Designing an antibody against a Sphingobacterium helix-turn-helix protein

The target is a helix-turn-helix protein from Sphingobacterium: MMLSKNLKYLRAQKGISQREIAADLTITRARYAKYEEALSEPPIEVLLKLCQYHQISIDTLITVDLKNLNQKTELIENS

The starting antibody Fv has these heavy (H:) and light (L:) chains, each numbered sequentially: VH: EVQLVESGGGLVQPGRSLRLSCTASGFTSSTQFNSWVRQAPGKGLEWVAEIEQDLDRYHTEYAESVKGRFTISRDDSKSIVYLQMNSLRTEDTALYYCTRLDRGRSYSSGRYHFVMDVWGKGTTVTVSS VL: DIQMTQSPSSVSASVGDRVTITCRASQSVDNRLNWYQQKPGKAPKLLIYAASNLESGVPSRFSGSGSGTDFTLTISSLQPEDFASYFCQQDYGESVTFGGGTKVEME

Co-folded model of the target and the binder:
Amino acid sequence: MMLSKNLKYLRAQKGISQREIAADLTITRARYAKYEEALSEPPIEVLLKLCQYHQISIDTLITVDLKNLNQKTELIENS
Amino acid sequence: EVQLVESGGGLVQPGRSLRLSCTASGFTSSTQFNSWVRQAPGKGLEWVAEIEQDLDRYHTEYAESVKGRFTISRDDSKSIVYLQMNSLRTEDTALYYCTRLDRGRSYSSGRYHFVMDVWGKGTTVTVSS
Amino acid sequence: DIQMTQSPSSVSASVGDRVTITCRASQSVDNRLNWYQQKPGKAPKLLIYAASNLESGVPSRFSGSGSGTDFTLTISSLQPEDFASYFCQQDYGESVTFGGGTKVEME
């Protein structure tokens, strides 16, 4: 499962704080932090908000290593 | 207008307990969160704890130095935030501020930035034999 | 936790001097870095938010710069009321941390 790794990656790409994304999702920062650390799984409603927030499908958010995928894409474009 | 007043500080022996209170006015109860920040004599600022409400649940976070010994809680009907301090140590000696970390500043991109813009005057806790 | 290293720990300066204080984060905080001023016996007061934005009512001699890991607070011409302690503070990750503080004192 790639969810926690992808959440960290996507937030870093946006350059926003945990408090900012938590506020945008209308949840607490402490609750959001647990999702990034795989200490808790988001309920379906929050997961859907995350997919909408990052403009990505649930399947991709959960199963695809986005950091690895984007690194491969960047290497192709730069070569 | 948010106003914060701390109380409950005092002189206690190591191993004892104290409960600090922070009384707040001007809070909107559903989205507010409160924090405690302390400052040891002649030292810098250390964030201690925060509490936030999400849906109908409170969520708390603690500095590593106080985790397991301190408990932050709130009573929204009275607009009070508490800090229960157990197993006090001499290194807990400090002036304890109640503050609010809030999205109160707009940024040019339309985002709000989080700042500690309201501080109480602090309440002193001295832990010594 | 994100560590904030602030330097110098103190500086002796005279009225009219340019004072520069630095703050370094152990990892990127983008621009989620605030600066506070604290006078003896008083609570901290917000000076600068989002690295470079002056809080309302703060004199223009204060300025902030930087992003990522390296940040600077500058007082262009020190005034008598500016002798105080200064703290940086980040709110990017899972906890709030402050720099160790810089005491600006009269030479």

All structures and outcomes here are predictions from a structural model, and none has been measured.

The first variant puts asparagine in place of H:Glu52 in the CDR-H2 loop and proline in place of L:Glu94 in CDR-L3. The template, meaning the best design so far, is the starting antibody, which the model cannot place reliably enough to assign contacts. The variant is predicted to bind more weakly. Its position is also uncertain, so contacts offer no explanation.

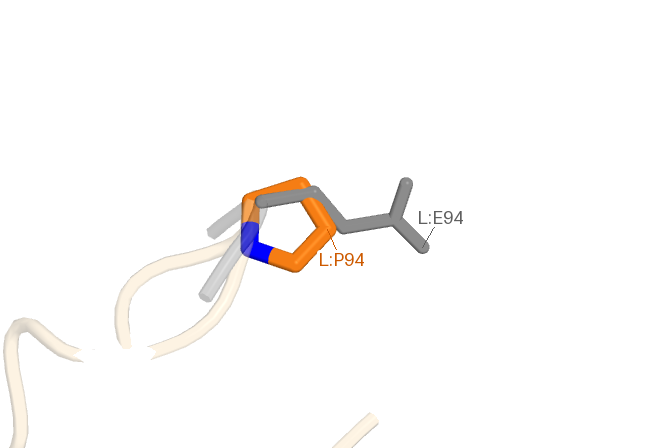
Proline (orange) replaces L:Glu94 (gray), with the old binder overlaid on the new pose and no target residue (otherwise blue) near enough to draw. Dashes in these pictures mark polar contacts in a single prediction; a bond that most other predictions lack is treated as absent in the text.

Asparagine in place of H:Glu52 next comes with tryptophan in place of L:Asp91 in CDR-L3. This pair comes out behind in the prediction. Trading two negative charges for an amide and a bulky ring yields no dependable pose.

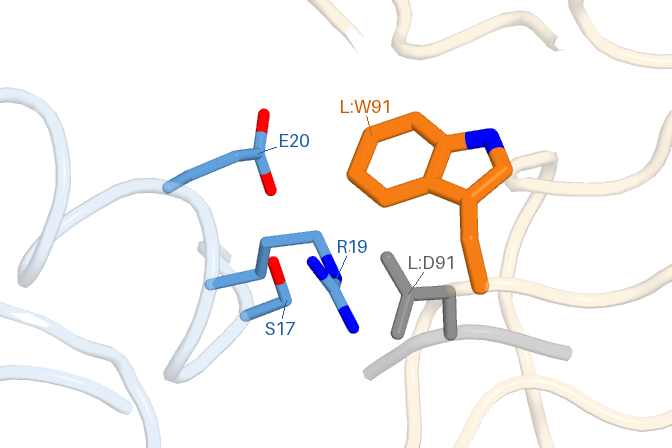
Tryptophan replaces L:Asp91, shown with target Ser17, Arg19 and Glu20.

Another variant has lysine in place of H:Arg111 in CDR-H3 and threonine in place of L:Tyr92 in CDR-L3. The calculation disfavors it. The positive charge survives and an aromatic ring goes, but without a settled interface neither change can be blamed.

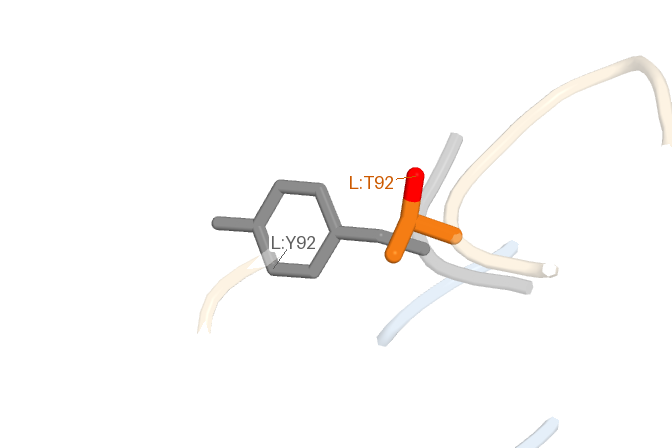
Threonine replaces L:Tyr92 in an overlay with no target residue close enough to show.

Asparagine in place of H:Asp54 in CDR-H2 is paired with valine in place of L:Tyr92. Predicted binding is weaker than the template's. One substitution removes a charge and the other a ring, and the antibody's placement stays unresolved.

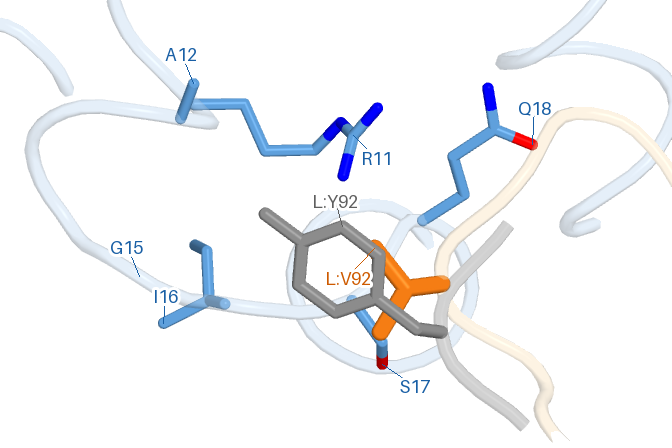
Valine replaces L:Tyr92, shown with target Arg11, Ala12 and Gly15 through Gln18.

With glycine in place of H:Glu52 and glutamine in place of L:Asp91, two loops each give up an acid. The variant falls behind in the prediction. Glycine may loosen CDR-H2, though there is no reliable pose to check that against.

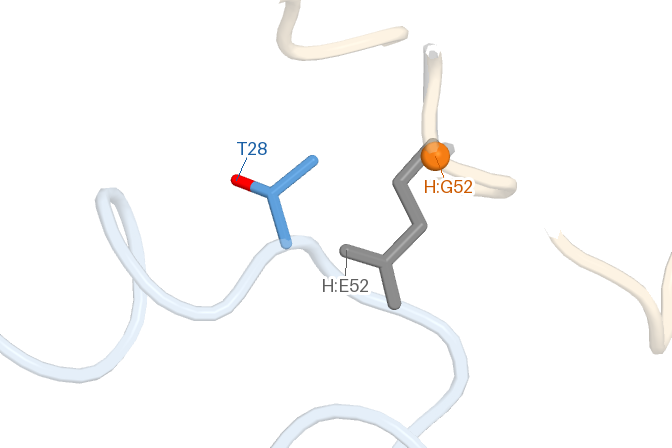
Glycine replaces H:Glu52 in an overlay with target Thr28.

Next come asparagine in place of H:His59 in CDR-H2 and tyrosine in place of L:Asp91. The combination is disfavored by the calculation. One loop loses a ring and another gains one, with no clear docking position emerging.

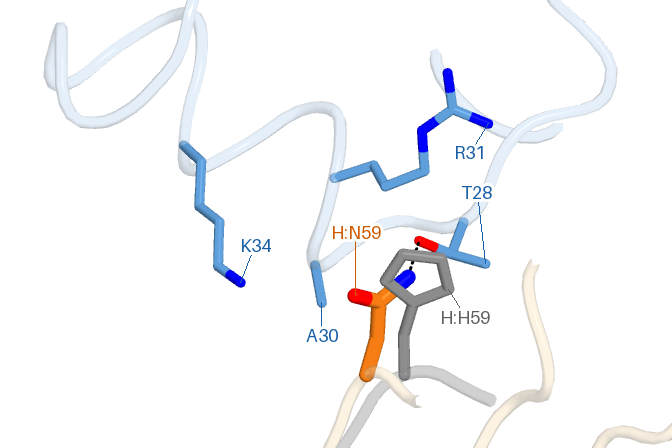
Asparagine replaces H:His59, shown with target Thr28, Ala30, Arg31 and Lys34.

Tyrosine in place of H:Arg57 in CDR-H2 accompanies alanine in place of H:Leu101 in CDR-H3. This antibody is expected to bind more weakly. Alanine offers less nonpolar surface than leucine, but the complex is too uncertain to show whether that matters.

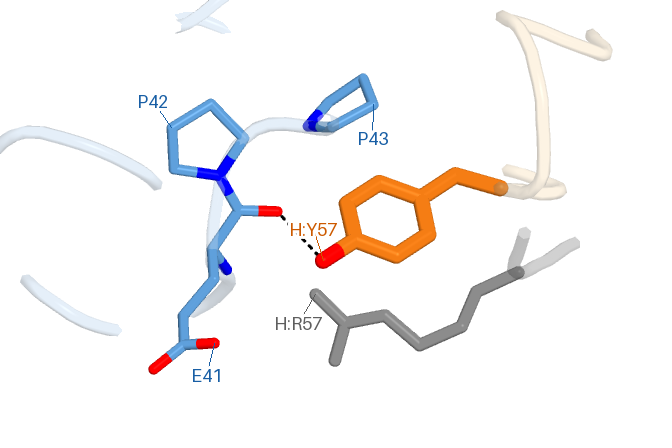
Tyrosine replaces H:Arg57 in an overlay with target Glu41, Pro42 and Pro43.

Tryptophan in place of H:Asp54 and glutamine in place of L:Gly93 in CDR-L3 add bulk to both chains. The prediction puts this variant behind the template. The larger side chains find no trustworthy contacts.

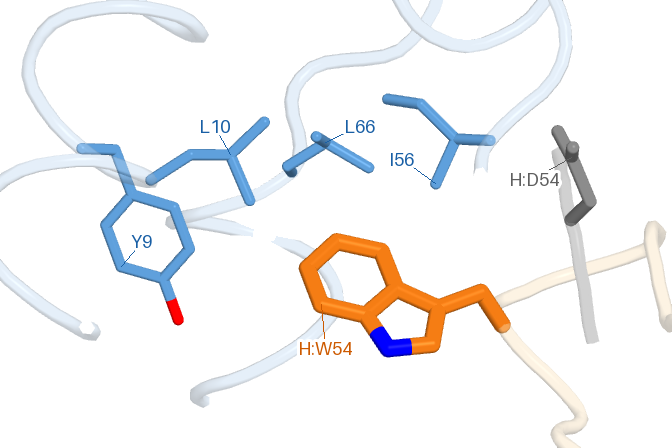
Tryptophan replaces H:Asp54 in an overlay with target Tyr9, Leu10, Ile56 and Leu66.

The following variant carries tyrosine in place of H:Arg103 in CDR-H3 and leucine in place of L:Gly93. Its computed binding is weaker. Both loops become more hydrophobic, which does not settle the antibody on the target.

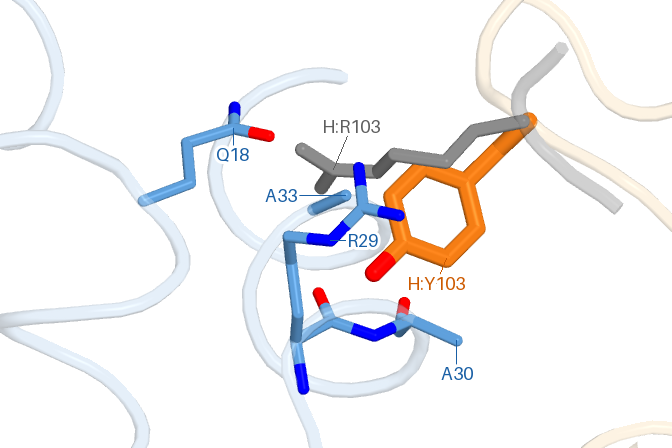
Tyrosine replaces H:Arg103 in an overlay with target Gln18, Arg29, Ala30 and Ala33.

Within CDR-H2, tyrosine in place of H:Asp54 joins glycine in place of H:Arg57. The calculation favors the template over this pair. The loop keeps its net charge while losing two charged groups, and its partners remain unknown.

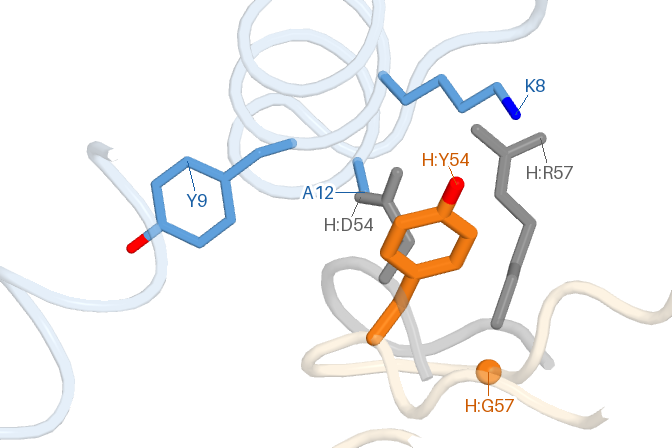
Tyrosine and glycine replace H:Asp54 and H:Arg57 in an overlay with target Lys8, Tyr9 and Ala12.

Arginine in place of H:Glu52 reverses a charge, while serine in place of H:Arg103 removes one. Together they come out behind in the prediction. Redistributing the heavy chain's charge this way leaves the pose in doubt.

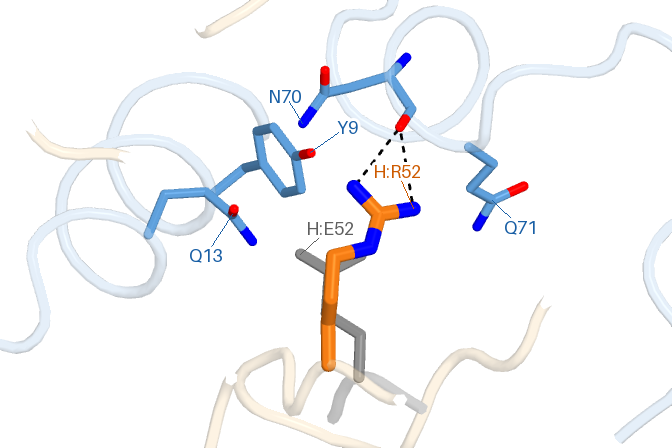
Arginine replaces H:Glu52 in an overlay with target Tyr9, Gln13, Asn70 and Gln71.

Glutamine in place of H:Glu52 is tried with proline in place of H:Asp54. Weaker binding is predicted. CDR-H2 sheds two acids and gains a backbone constraint, but no firm interface reveals which matters.

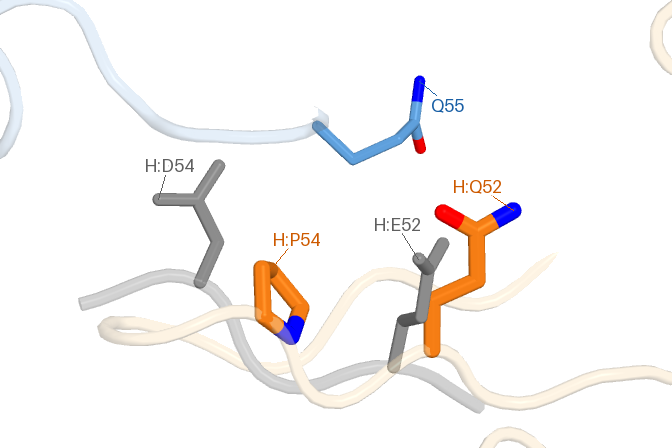
Glutamine and proline replace H:Glu52 and H:Asp54 in an overlay with target Gln55.

Tyrosine goes in place of both H:Glu52 and, in CDR-H3, H:Phe114. The calculation disfavors the result, again without a credible pose. Every replacement of H:Glu52 has now fallen behind, suggesting that the acid is useful, although each came with a second substitution.

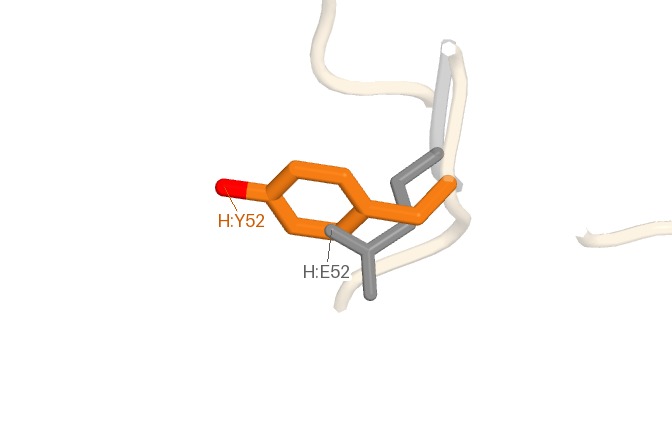
Tyrosine replaces H:Glu52 in an overlay with no target residue within drawing range.

On the light chain, serine in place of L:Asp30 in CDR-L1 comes with aspartate in place of L:Gly93. Neither original residue has assignable contacts. This variant is predicted to bind far more tightly and becomes the template, carrying both substitutions forward.

The antibody now has a defined pose. L:Ser30 rests against target Gly15 and hydrogen-bonds to its backbone, while L:Asp93 grazes target Gln18 and Arg29. Serine can donate a hydrogen bond to an exposed loop carbonyl, which a charged aspartate cannot, and an acid may be better placed in CDR-L3, near the target's arginines. Either change, or both, could account for the gain.

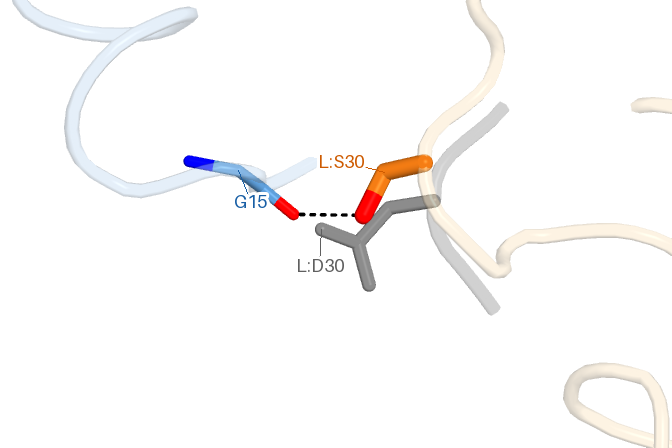
Serine replaces L:Asp30, shown with target Gly15.

The new template receives serine in place of H:Tyr112 in CDR-H3 and glycine in place of L:Ser95 in CDR-L3. The tyrosine only brushes target Glu20, and L:Ser95 has no consistent contact. The variant comes out ahead in the prediction, so both substitutions join the template.

H:Ser112 likewise just reaches target Glu20, and L:Gly95 skims target Arg29, which explains little. More happens elsewhere: H:Arg103 gains a salt bridge to target Asp24, H:Phe114 settles against target Ala23, and framework residue H:Glu61 meets target Ala30. L:Glu94 loses a side-chain hydrogen bond to target Gln18 and a backbone one to target Arg29, but also escapes the like charge of target Glu37. The smaller residues may let their neighbors fit better, though their separate effects are unknown.

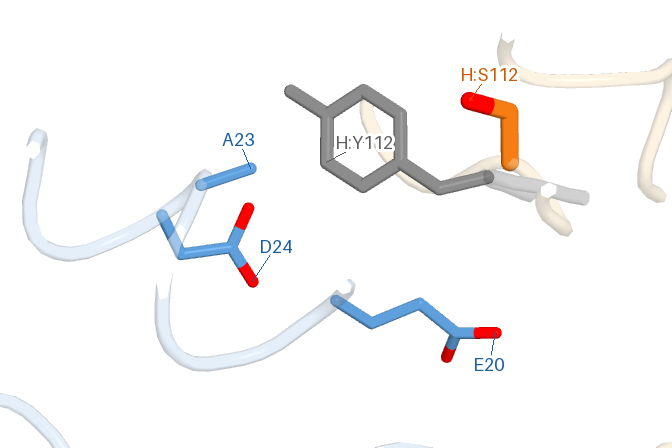
Serine replaces H:Tyr112, shown with target Glu20, Ala23 and Asp24.

Glutamate in place of H:His59 is combined with glutamine in place of H:Leu101. In the template, the histidine lies against target Thr28 and Arg31, and the leucine against target Arg19. Predicted binding is much weaker, and the template stands.

H:Glu59 keeps the histidine's packing and adds a salt bridge to target Lys34, H:Gln101 hydrogen-bonds to target Arg19, and L:Tyr92 gains contact with target Gly15. However, H:Arg103 loses its salt bridge to target Asp24, H:Glu61 leaves target Ala30, and the L:Glu94 backbone loses its hydrogen bond to target Gln18. Polar groups must shed water to pair up, so the new bonds may not repay these losses and the missing leucine packing.

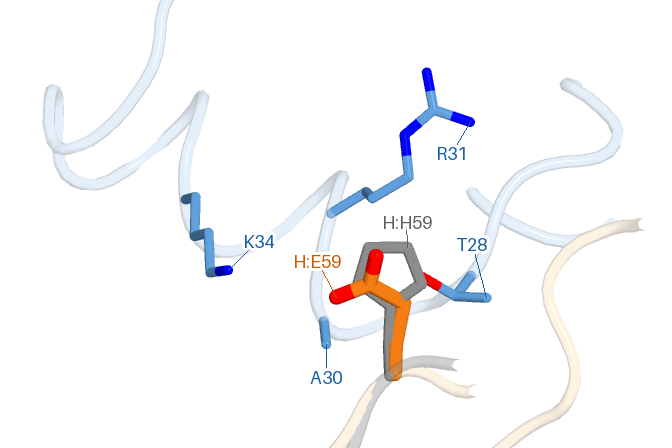
Glutamate replaces H:His59, shown with target Thr28, Ala30, Arg31 and Lys34.

Another variant has tyrosine in place of H:Arg111 and valine in place of L:Tyr92. The arginine makes glancing contact with target Asp24 and Tyr53. L:Tyr92 lies against target Ile16 and Ser17, and its backbone hydrogen-bonds to target Arg11 and the backbone of target Gln18. The calculation strongly disfavors this variant.

H:Tyr111 finds no lasting contact, and L:Val92 keeps only the bond to target Gln18. H:Glu52 and H:His59 gain contacts around target Arg29 and Ala30, but packing is lost between H:Asp54 and target Arg31, H:Glu61 and target Ala30, and L:Asp91 and target Arg19. Valine is probably too short to cover the tyrosine's patch. That fits the earlier threonine and valine variants, although none isolates this position.

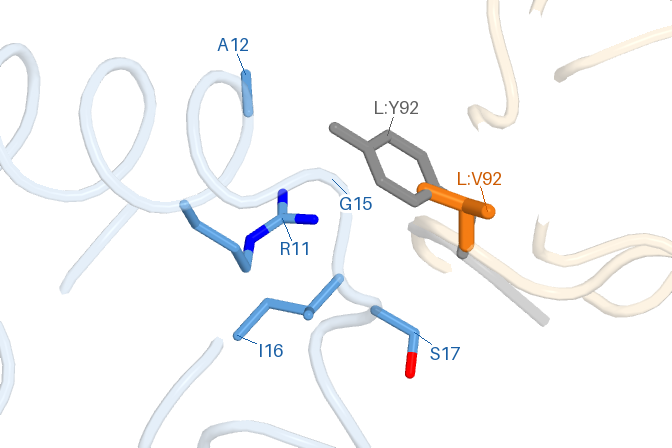
Valine replaces L:Tyr92, shown with target Arg11, Ala12, Gly15, Ile16 and Ser17.

The best design overall carries L:Ser30, L:Asp93, L:Gly95 and H:Ser112. It is predicted to bind far more tightly than the start, with moderate confidence in its interface: VH: EVQLVESGGGLVQPGRSLRLSCTASGFTSSTQFNSWVRQAPGKGLEWVAEIEQDLDRYHTEYAESVKGRFTISRDDSKSIVYLQMNSLRTEDTALYYCTRLDRGRSYSSGRSHFVMDVWGKGTTVTVSS VL: DIQMTQSPSSVSASVGDRVTITCRASQSVSNRLNWYQQKPGKAPKLLIYAASNLESGVPSRFSGSGSGTDFTLTISSLQPEDFASYFCQQDYDEGVTFGGGTKVEME

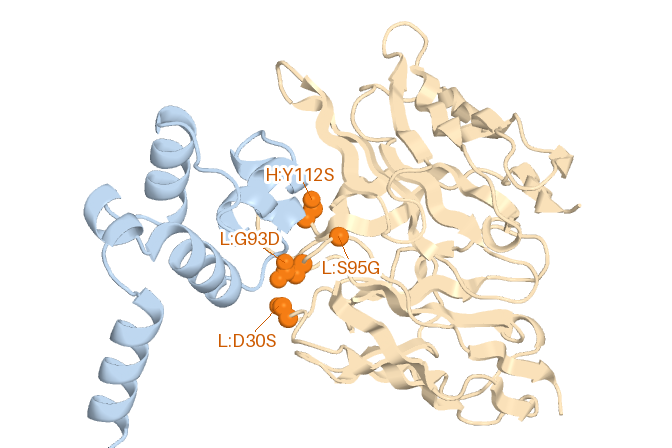
The final complex shows the target in pale blue and the binder in pale orange, with changed side chains as orange spheres.

The predictions favor a binder that meets this target's arginines with acids. In the final model, H:Glu50 forms salt bridges with target Arg19 and Arg29, L:Asp91 with Arg19, H:Glu61 with Arg29, and H:Asp54 with Arg31. L:Asp93, only lightly engaged when introduced, here pairs with target Arg11 and hydrogen-bonds to target Gln18, despite the nearby like charge of target Glu36. The target's Glu20 and Asp24 take basic partners, L:Arg32 and H:Arg103 respectively.

Around these charges, the model favors a small hydrogen-bond donor at L:30 and an aromatic ring at L:92 for the target loop from Gly15 to Ser17. Nonpolar H:Leu101 and H:Phe114 cover the helix around target Arg19, while H:Glu52 and H:His59 lie against target Thr28. Small residues are favored together at the peripheral positions H:112 and L:95.

Because all substitutions come in pairs, advice on single positions is tentative. The predictions argue against removing the acids at H:52, H:54 and L:91, shrinking L:Tyr92, or giving up established packing for an extra polar bond.